A nanobody against a DUF4760 domain-containing protein

The surface this nanobody covers is mostly helical, a mix of aromatic, small and polar side chains that runs into a loop near the target's C terminus. The target is a DUF4760 domain-containing protein from Pseudomonadota, and the sequence may represent just one domain of it. All structures here are predictions, and every effect on binding is computed from the modelled interface, not measured.

Target sequence: MIDDETLRLWEFGSYLVTVVGLPLAAFALWRESRAERENERKEIEQRDEETYLRLSEQYTEFVRDVLAYPELGLHPRLPAPSGLDADQAARRLLFFEMLIALFERAYILLYEEASDPQGARRWQSWADTMQQWCAREDFRDALPGLLVGEDPAFSTYILGLRVPSAATRTSG

Starting nanobody: QVQLQESGGGLVQPGGSLRLSCAASGTSFLLGFMGWYRQAPGKERELVASIYSDGATDYAESVEGRFTISRDNVKNTLYLQMNSLKPEDTAMYYCRDLIRNSWGQGTQVTVSS

Structure prediction before any mutation:
Amino acid sequence: MIDDETLRLWEFGSYLVTVVGLPLAAFALWRESRAERENERKEIEQRDEETYLRLSEQYTEFVRDVLAYPELGLHPRLPAPSGLDADQAARRLLFFEMLIALFERAYILLYEEASDPQGARRWQSWADTMQQWCAREDFRDALPGLLVGEDPAFSTYILGLRVPSAATRTSG
Amino acid sequence: QVQLQESGGGLVQPGGSLRLSCAASGTSFLLGFMGWYRQAPGKERELVASIYSDGATDYAESVEGRFTISRDNVKNTLYLQMNSLKPEDTAMYYCRDLIRNSWGQGTQVTVSS
Repeated sequence: MIDDETLRLWEFGSYLVTVVGLPLAAFALWRESRAERENERKEIEQRDEETYLRLSEQYTEFVRDVLAYPELGLHPRLPAPSGLDADQAARRLLFFEMLIALFERAYILLYEEASDPQGARRWQSWADTMQQWCAREDFRDALPGLLVGEDPAFSTYILGLRVPSAATRTSG
Repeated sequence: QVQLQESGGGLVQPGGSLRLSCAASGTSFLLGFMGWYRQAPGKERELVASIYSDGATDYAESVEGRFTISRDNVKNTLYLQMNSLKPEDTAMYYCRDLIRNSWGQGTQVTVSS
């Protein structure tokens, strides 16, 4: 049999548990939820870094393949070579197709992540590389054909990077 | 890192005009592939006008002939001239650097009588 004093202590204790316990439980749930979001963010960041490294390795492989064919002048800051024979022109076009596939993959995987600072740095190196290639006349002239069947958002993006040719610039 | 700041929004009567500006700041860069977007209440953000790195422009059908996008690389500023404004042009207008996927904070344009 519970007397009045014990019952009032239980009522008072339940109020204290409610008034203190609910905020503590809410804080603990908030802290756990924040930790869950932080872990998800770390997992996404690691996956994004692995993706960036794999893309960079693929570009390095492209560079190594290009070194075997120096006559094609496949360095984005060098002028387009003249006088290529039919085999050399076909080989250059195949390298352009490989490059477009790589650029499209980088765009699809990295462009949307550019909103945060780490993503912005990763994307900036790819954007710089694409701009350098788009400044090169032979690549720029080939772009419409290279983009047939590619992702429409990527196609709009890379066509937007075209730099005016030197022949069309107005001197001051 | 590019920072974009829009200005020039406000309240205007139907048929009026506004000129939006987007000042870009950051170390050693020129404006290239840029766009203006808008978002009306309860709607998705939509492209209004874009200007490519070579200077070519493209417009949404709803604004063609009324809006003009332009760029001044001396002032490092993107512009949107909006003429013959209609109530359906009421929206928050955003400037975007499409090369870097960077957005401004927006400027409100309200067209009402």

Numbering runs sequentially along each chain, not by an antibody scheme. Residues named here up to 101 are the binder's, and higher numbers are the target's.

In the starting model, F33 of CDR1 lies against target Y157 and G160, while CDR2 follows the stretch from G160 to P164, pairing backbone with backbone. CDR3 reaches target Y111, W123, Q131, Y157 and L161. This design is the current lead at the outset, and each variant is built on and compared with the lead of the moment.

The first variant, I99M/R100Y in CDR3, is predicted to bind better. M99 keeps the isoleucine's backbone hydrogen bonds to target W123 and Y157 and its contacts with Q131 and L161, and also reaches A127. Where R100 only grazed the target, Y100 rests against Q124 and A127 and hydrogen bonds to D128, as suits a flat ring with a polar tip. The pose shifts too, bringing binder L31 against target Q131, so the gain cannot be assigned to either substitution alone. Both are carried forward.

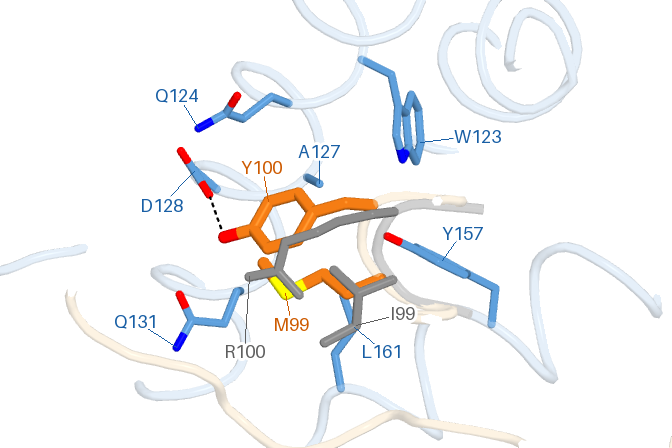
I99M/R100Y beside target Q124, A127, D128 and Q131, with old side chains in gray, new ones in orange and target residues in blue. The close-ups each come from a single predicted structure, whose polar contacts are dashed; the description keeps to bonds found in a majority of the models.

With Y52K in CDR2, predicted binding is greatly reduced. The tyrosine lay over target G160, and with lysine the complex can no longer be modelled reliably. Glycine leaves the helix backbone exposed, and a broad ring probably covers such a patch better than a flexible, charged chain.

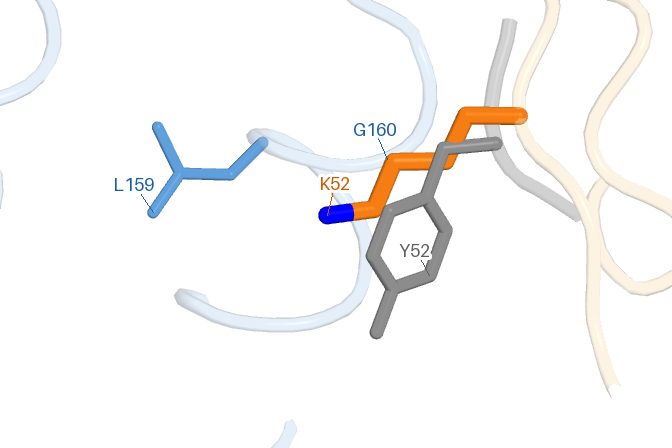
Y52K near target L159 and G160, overlaid on the lead's pose.

N101Y, in CDR3, is predicted to destabilize the complex severely. The asparagine sat against target Y111 and hydrogen bonded to its backbone, whereas the variant finds no convincing placement. Tyrosine is probably too long to put its polar group where the compact amide was.

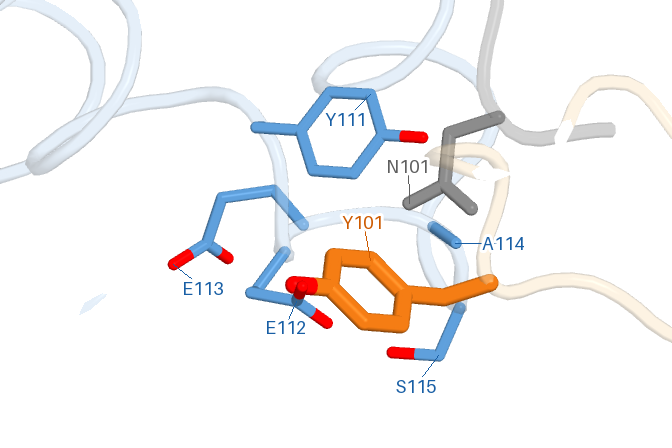
N101Y near target Y111, E112 and A114, overlaid on the lead's pose.

Combining F29H in CDR1 with Y52N/S53M in CDR2 gives a variant predicted to bind much worse. F29 had no consistent contact, but Y52 covered target G160, and S53 hydrogen bonded to the G160 backbone while touching L161. No dependable pose emerges. Losing the ring or the serine hydroxyl could explain that, though their effects cannot be separated.

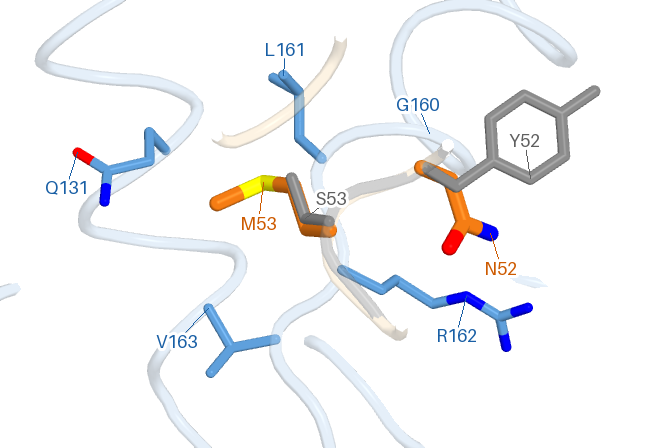
Y52N/S53M near target G160, L161 and R162, overlaid on the lead's pose.

For L31F/S53W/M99S, which alters all three CDRs, predicted affinity decreases sharply. In the lead, L31 touches target Q131 and V163, S53 sits close to the G160 backbone, and M99 spans A127, Q131 and L161. The variant's binding mode is uncertain. Tryptophan may crowd the backbone pairing, and serine at 99 would give up nonpolar contact, but neither is tested alone.

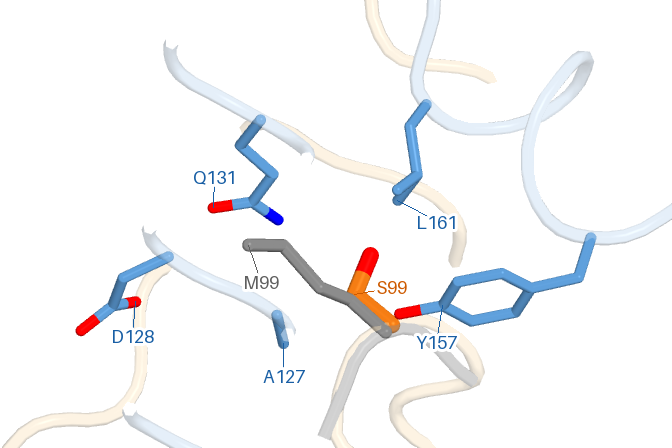
M99S beside target A127, Q131, Y157 and L161.

L31F/L98D, in CDR1 and CDR3, is predicted to be deleterious. F31 trades the leucine's contacts with target Q131 and V163 for a backbone hydrogen bond to Q131 and contact with P164. D98 retains the backbone hydrogen bond to target Y111, and binder R96 gains a bond to that same tyrosine. These contacts do not readily explain the loss, although placing a carboxylate near aromatic side chains may be costly.

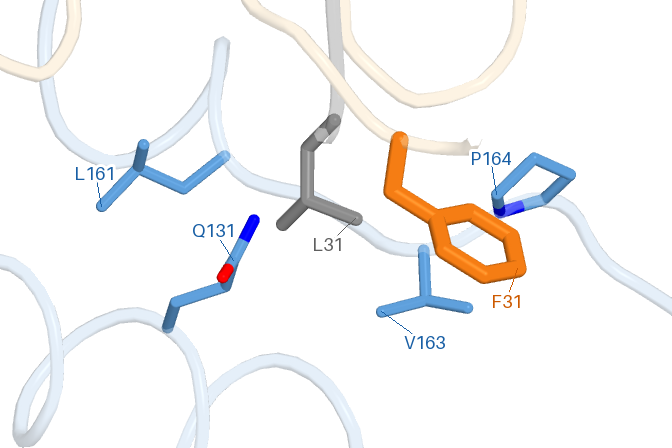
L31F beside target Q131, V163 and P164.

With L98I alone, predicted binding is improved. Isoleucine preserves the backbone hydrogen bond to target Y111 and adds contact with Y157, perhaps because branching nearer the backbone puts nonpolar bulk within reach of that ring. Elsewhere, binder R96 hydrogen bonds to Y111 and binder L31 leaves Q131. The R96 bond also appeared with L31F/L98D, so it does not guarantee a gain. I98 joins the current lead.

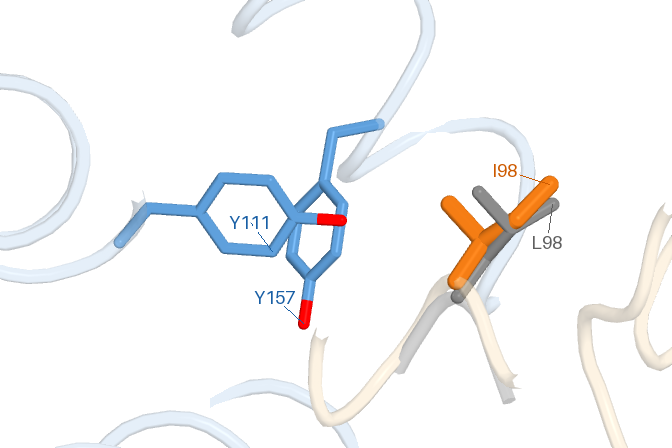
L98I beside target Y111 and Y157.

F29M/Y100W, again in CDR1 and CDR3, is predicted to bind far worse. F29 merely brushed target Q124, while Y100 was seated on Q124 and A127 and bonded to D128. With no trustworthy model of the variant, I can only suspect the tryptophan, which is aromatic but larger and lacks the hydroxyl.

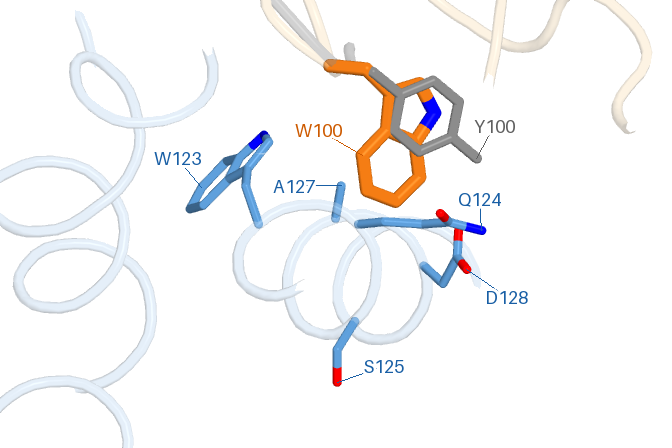
Y100W near target Q124, A127 and D128, overlaid on the lead's pose.

The single substitution Y100S is predicted to be strongly deleterious. Serine makes only glancing contact with target A114, W123 and Q124, much as the original arginine did, and the D128 hydrogen bond disappears. A hydroxyl seems to be of little use here without the ring that carries it out to D128 and covers the helix along the way.

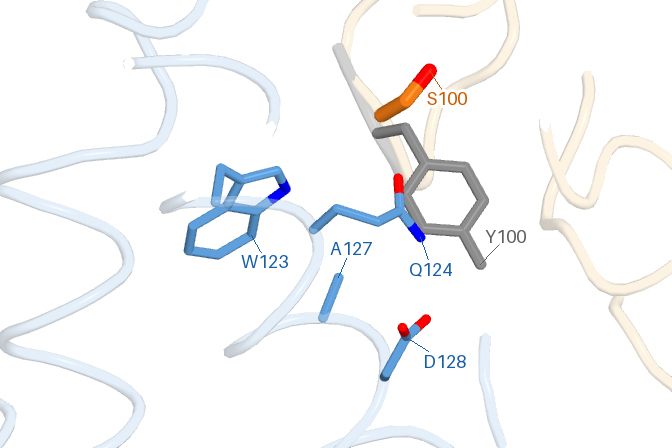
Y100S beside target W123, Q124, A127 and D128.

F33Q/D54G/I98L changes one residue in each CDR, and predicted affinity decreases steeply. F33 had covered target Y157, G160 and L161, D54 had paired with the R162 backbone and touched P164, and I98 had met Y157. The variant cannot be placed with confidence. Leucine at 98 was compatible with earlier poses, so the likelier causes are a polar amide on a nonpolar patch or a glycine loosening CDR2.

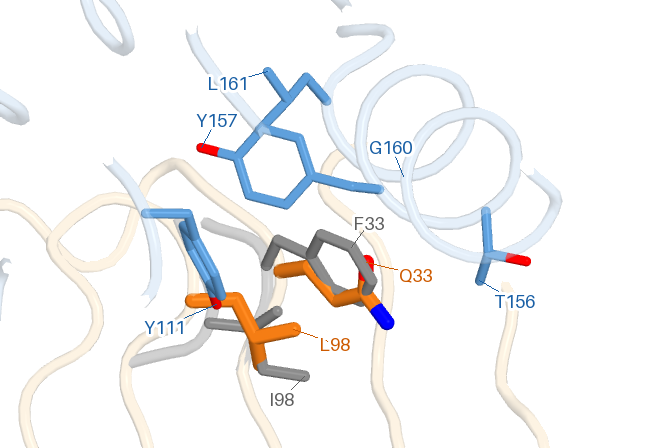
F33Q/I98L near target Y111, Y157, G160 and L161, overlaid on the lead's pose.

R96I, at the base of CDR3, is predicted to bind worse. The arginine hydrogen bonded to target Y111, whereas isoleucine makes no persistent contact. This suggests that the position benefits from a long side chain with a hydrogen-bonding tip.

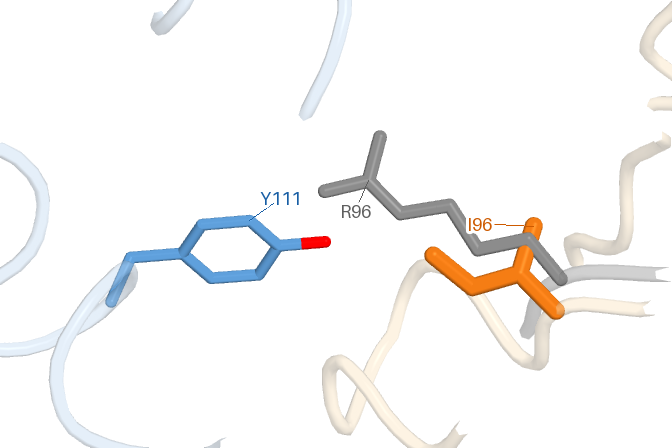
R96I beside target Y111.

When R96I is combined with F33T in CDR1 and S53R in CDR2, the substitutions are predicted to destabilize the complex greatly. They remove the arginine that reached target Y111, the ring over Y157, G160 and L161, and the small serine beside G160, and no credible pose remains. The drop exceeds that for R96I alone, which implicates F33T, S53R or both.

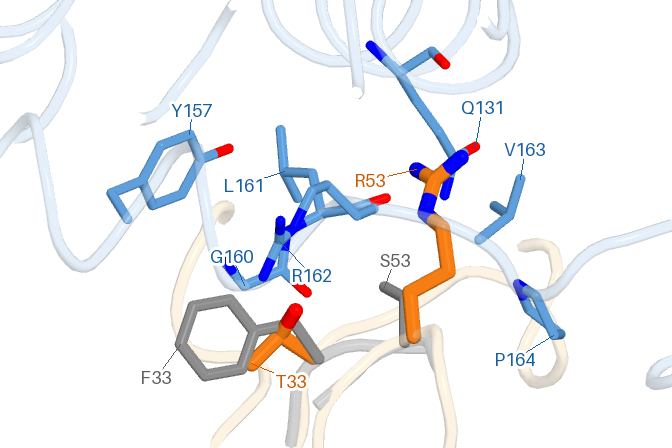
F33T/S53R near target Y157, G160, L161 and R162, overlaid on the lead's pose.

For I98Y/Y100D in CDR3, predicted binding is drastically reduced. I98 had engaged target Y111 and Y157, and Y100 had engaged Q124, A127 and D128, but the variant's position is unresolved. Aspartate would remove the ring and bring a negative charge toward D128, while tyrosine at 98 may be too bulky. Either could be responsible.

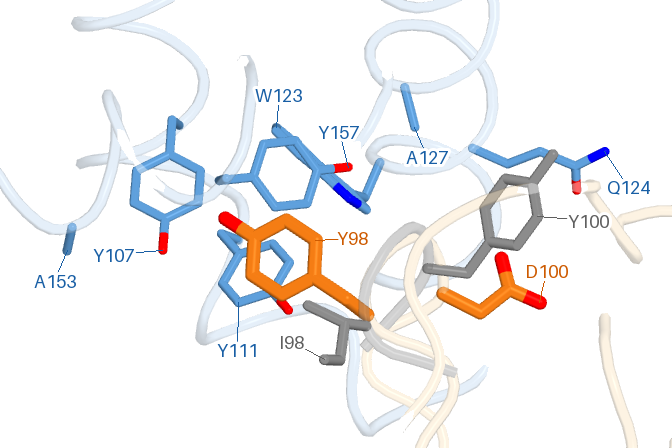
I98Y/Y100D near target Y111, Q124, A127 and Y157, overlaid on the lead's pose.

With S28D in CDR1 and Y52W/A56T in CDR2, predicted affinity increases. W52 still covers target G160 and extends to L159, while positions 28 and 56 make no lasting contact before or after. The broader ring is the most plausible source of the gain, and fits the poor result with lysine, but indirect effects from the other two cannot be excluded. All three pass into the current lead.

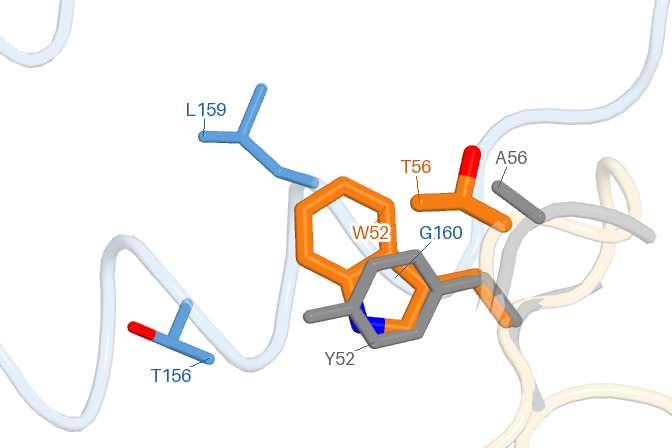
Y52W/A56T near target T156, L159 and G160.

Y100Q, in CDR3, is predicted to bind much worse. Glutamine keeps contact with target Q124 but loses A127 and the hydrogen bond to D128. Taken with serine, this argues that polarity alone is insufficient, and that tyrosine's shape and reach both matter.

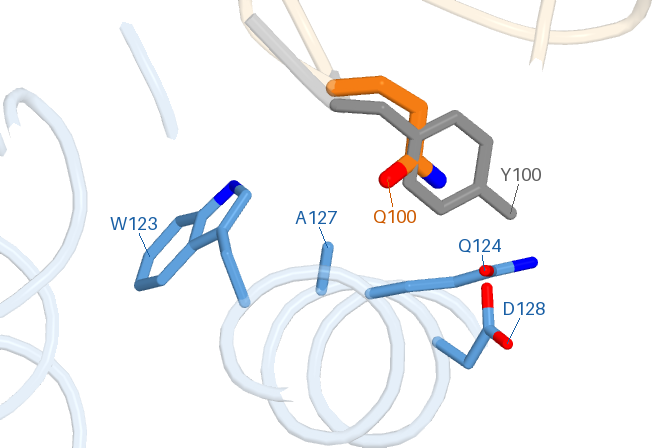
Y100Q beside target Q124, A127 and D128.

W52S/S53N/N101L, in CDR2 and CDR3, is predicted to be highly deleterious. It takes away the ring over target L159 and G160, enlarges the residue beside the G160 backbone, and removes the amide that bonded to the Y111 backbone. The resulting model is too uncertain to interpret. Single substitutions at 52 and 101 have already been damaging, so several causes are possible.

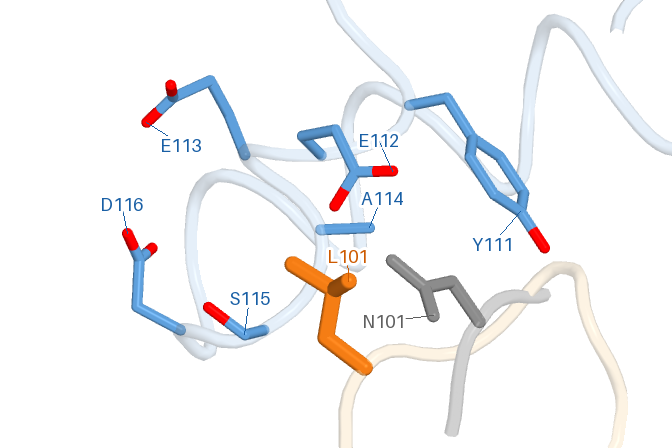
N101L near target Y111, E112 and A114, overlaid on the lead's pose.

The best design overall carries S28D/Y52W/A56T/L98I/I99M/R100Y. It is predicted to bind far better than the starting nanobody, although confidence in its modelled interface is only moderate.

Final nanobody: QVQLQESGGGLVQPGGSLRLSCAASGTDFLLGFMGWYRQAPGKERELVASIWSDGTTDYAESVEGRFTISRDNVKNTLYLQMNSLKPEDTAMYYCRDIMYNSWGQGTQVTVSS

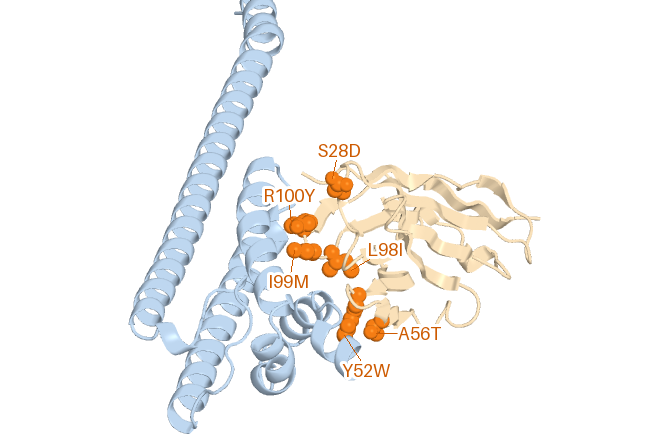
The whole final complex, with the target in pale blue, the binder in pale orange and the side chains that differ from the start as orange spheres.

Against this target, the predictions favor aromatic cover around G160 and a closely fitted CDR3. The clearest preference is for tyrosine at binder position 100, lying across target Q124 and A127 and bonding to D128. Beside it, the preferred design has a flexible nonpolar M99 reaching A127, Q131 and L161, and a branched I98 against Y157. Target Y111 is best served by polar partners, the long R96 and the compact N101. Position 52 favors a large ring over target L159 and G160, with tryptophan in the best design. F33 over the Y157 to L161 patch, and S53 and D54 along the target backbone, also look worth keeping, though they were only ever changed alongside other residues.

The predictions argue against replacing the rings at 52 and 100 with smaller polar or charged side chains, putting a bulky ring at 101, or shortening 96 to a nonpolar residue. More tentatively, they also disfavor added bulk at 53 and an acidic or aromatic side chain at 98.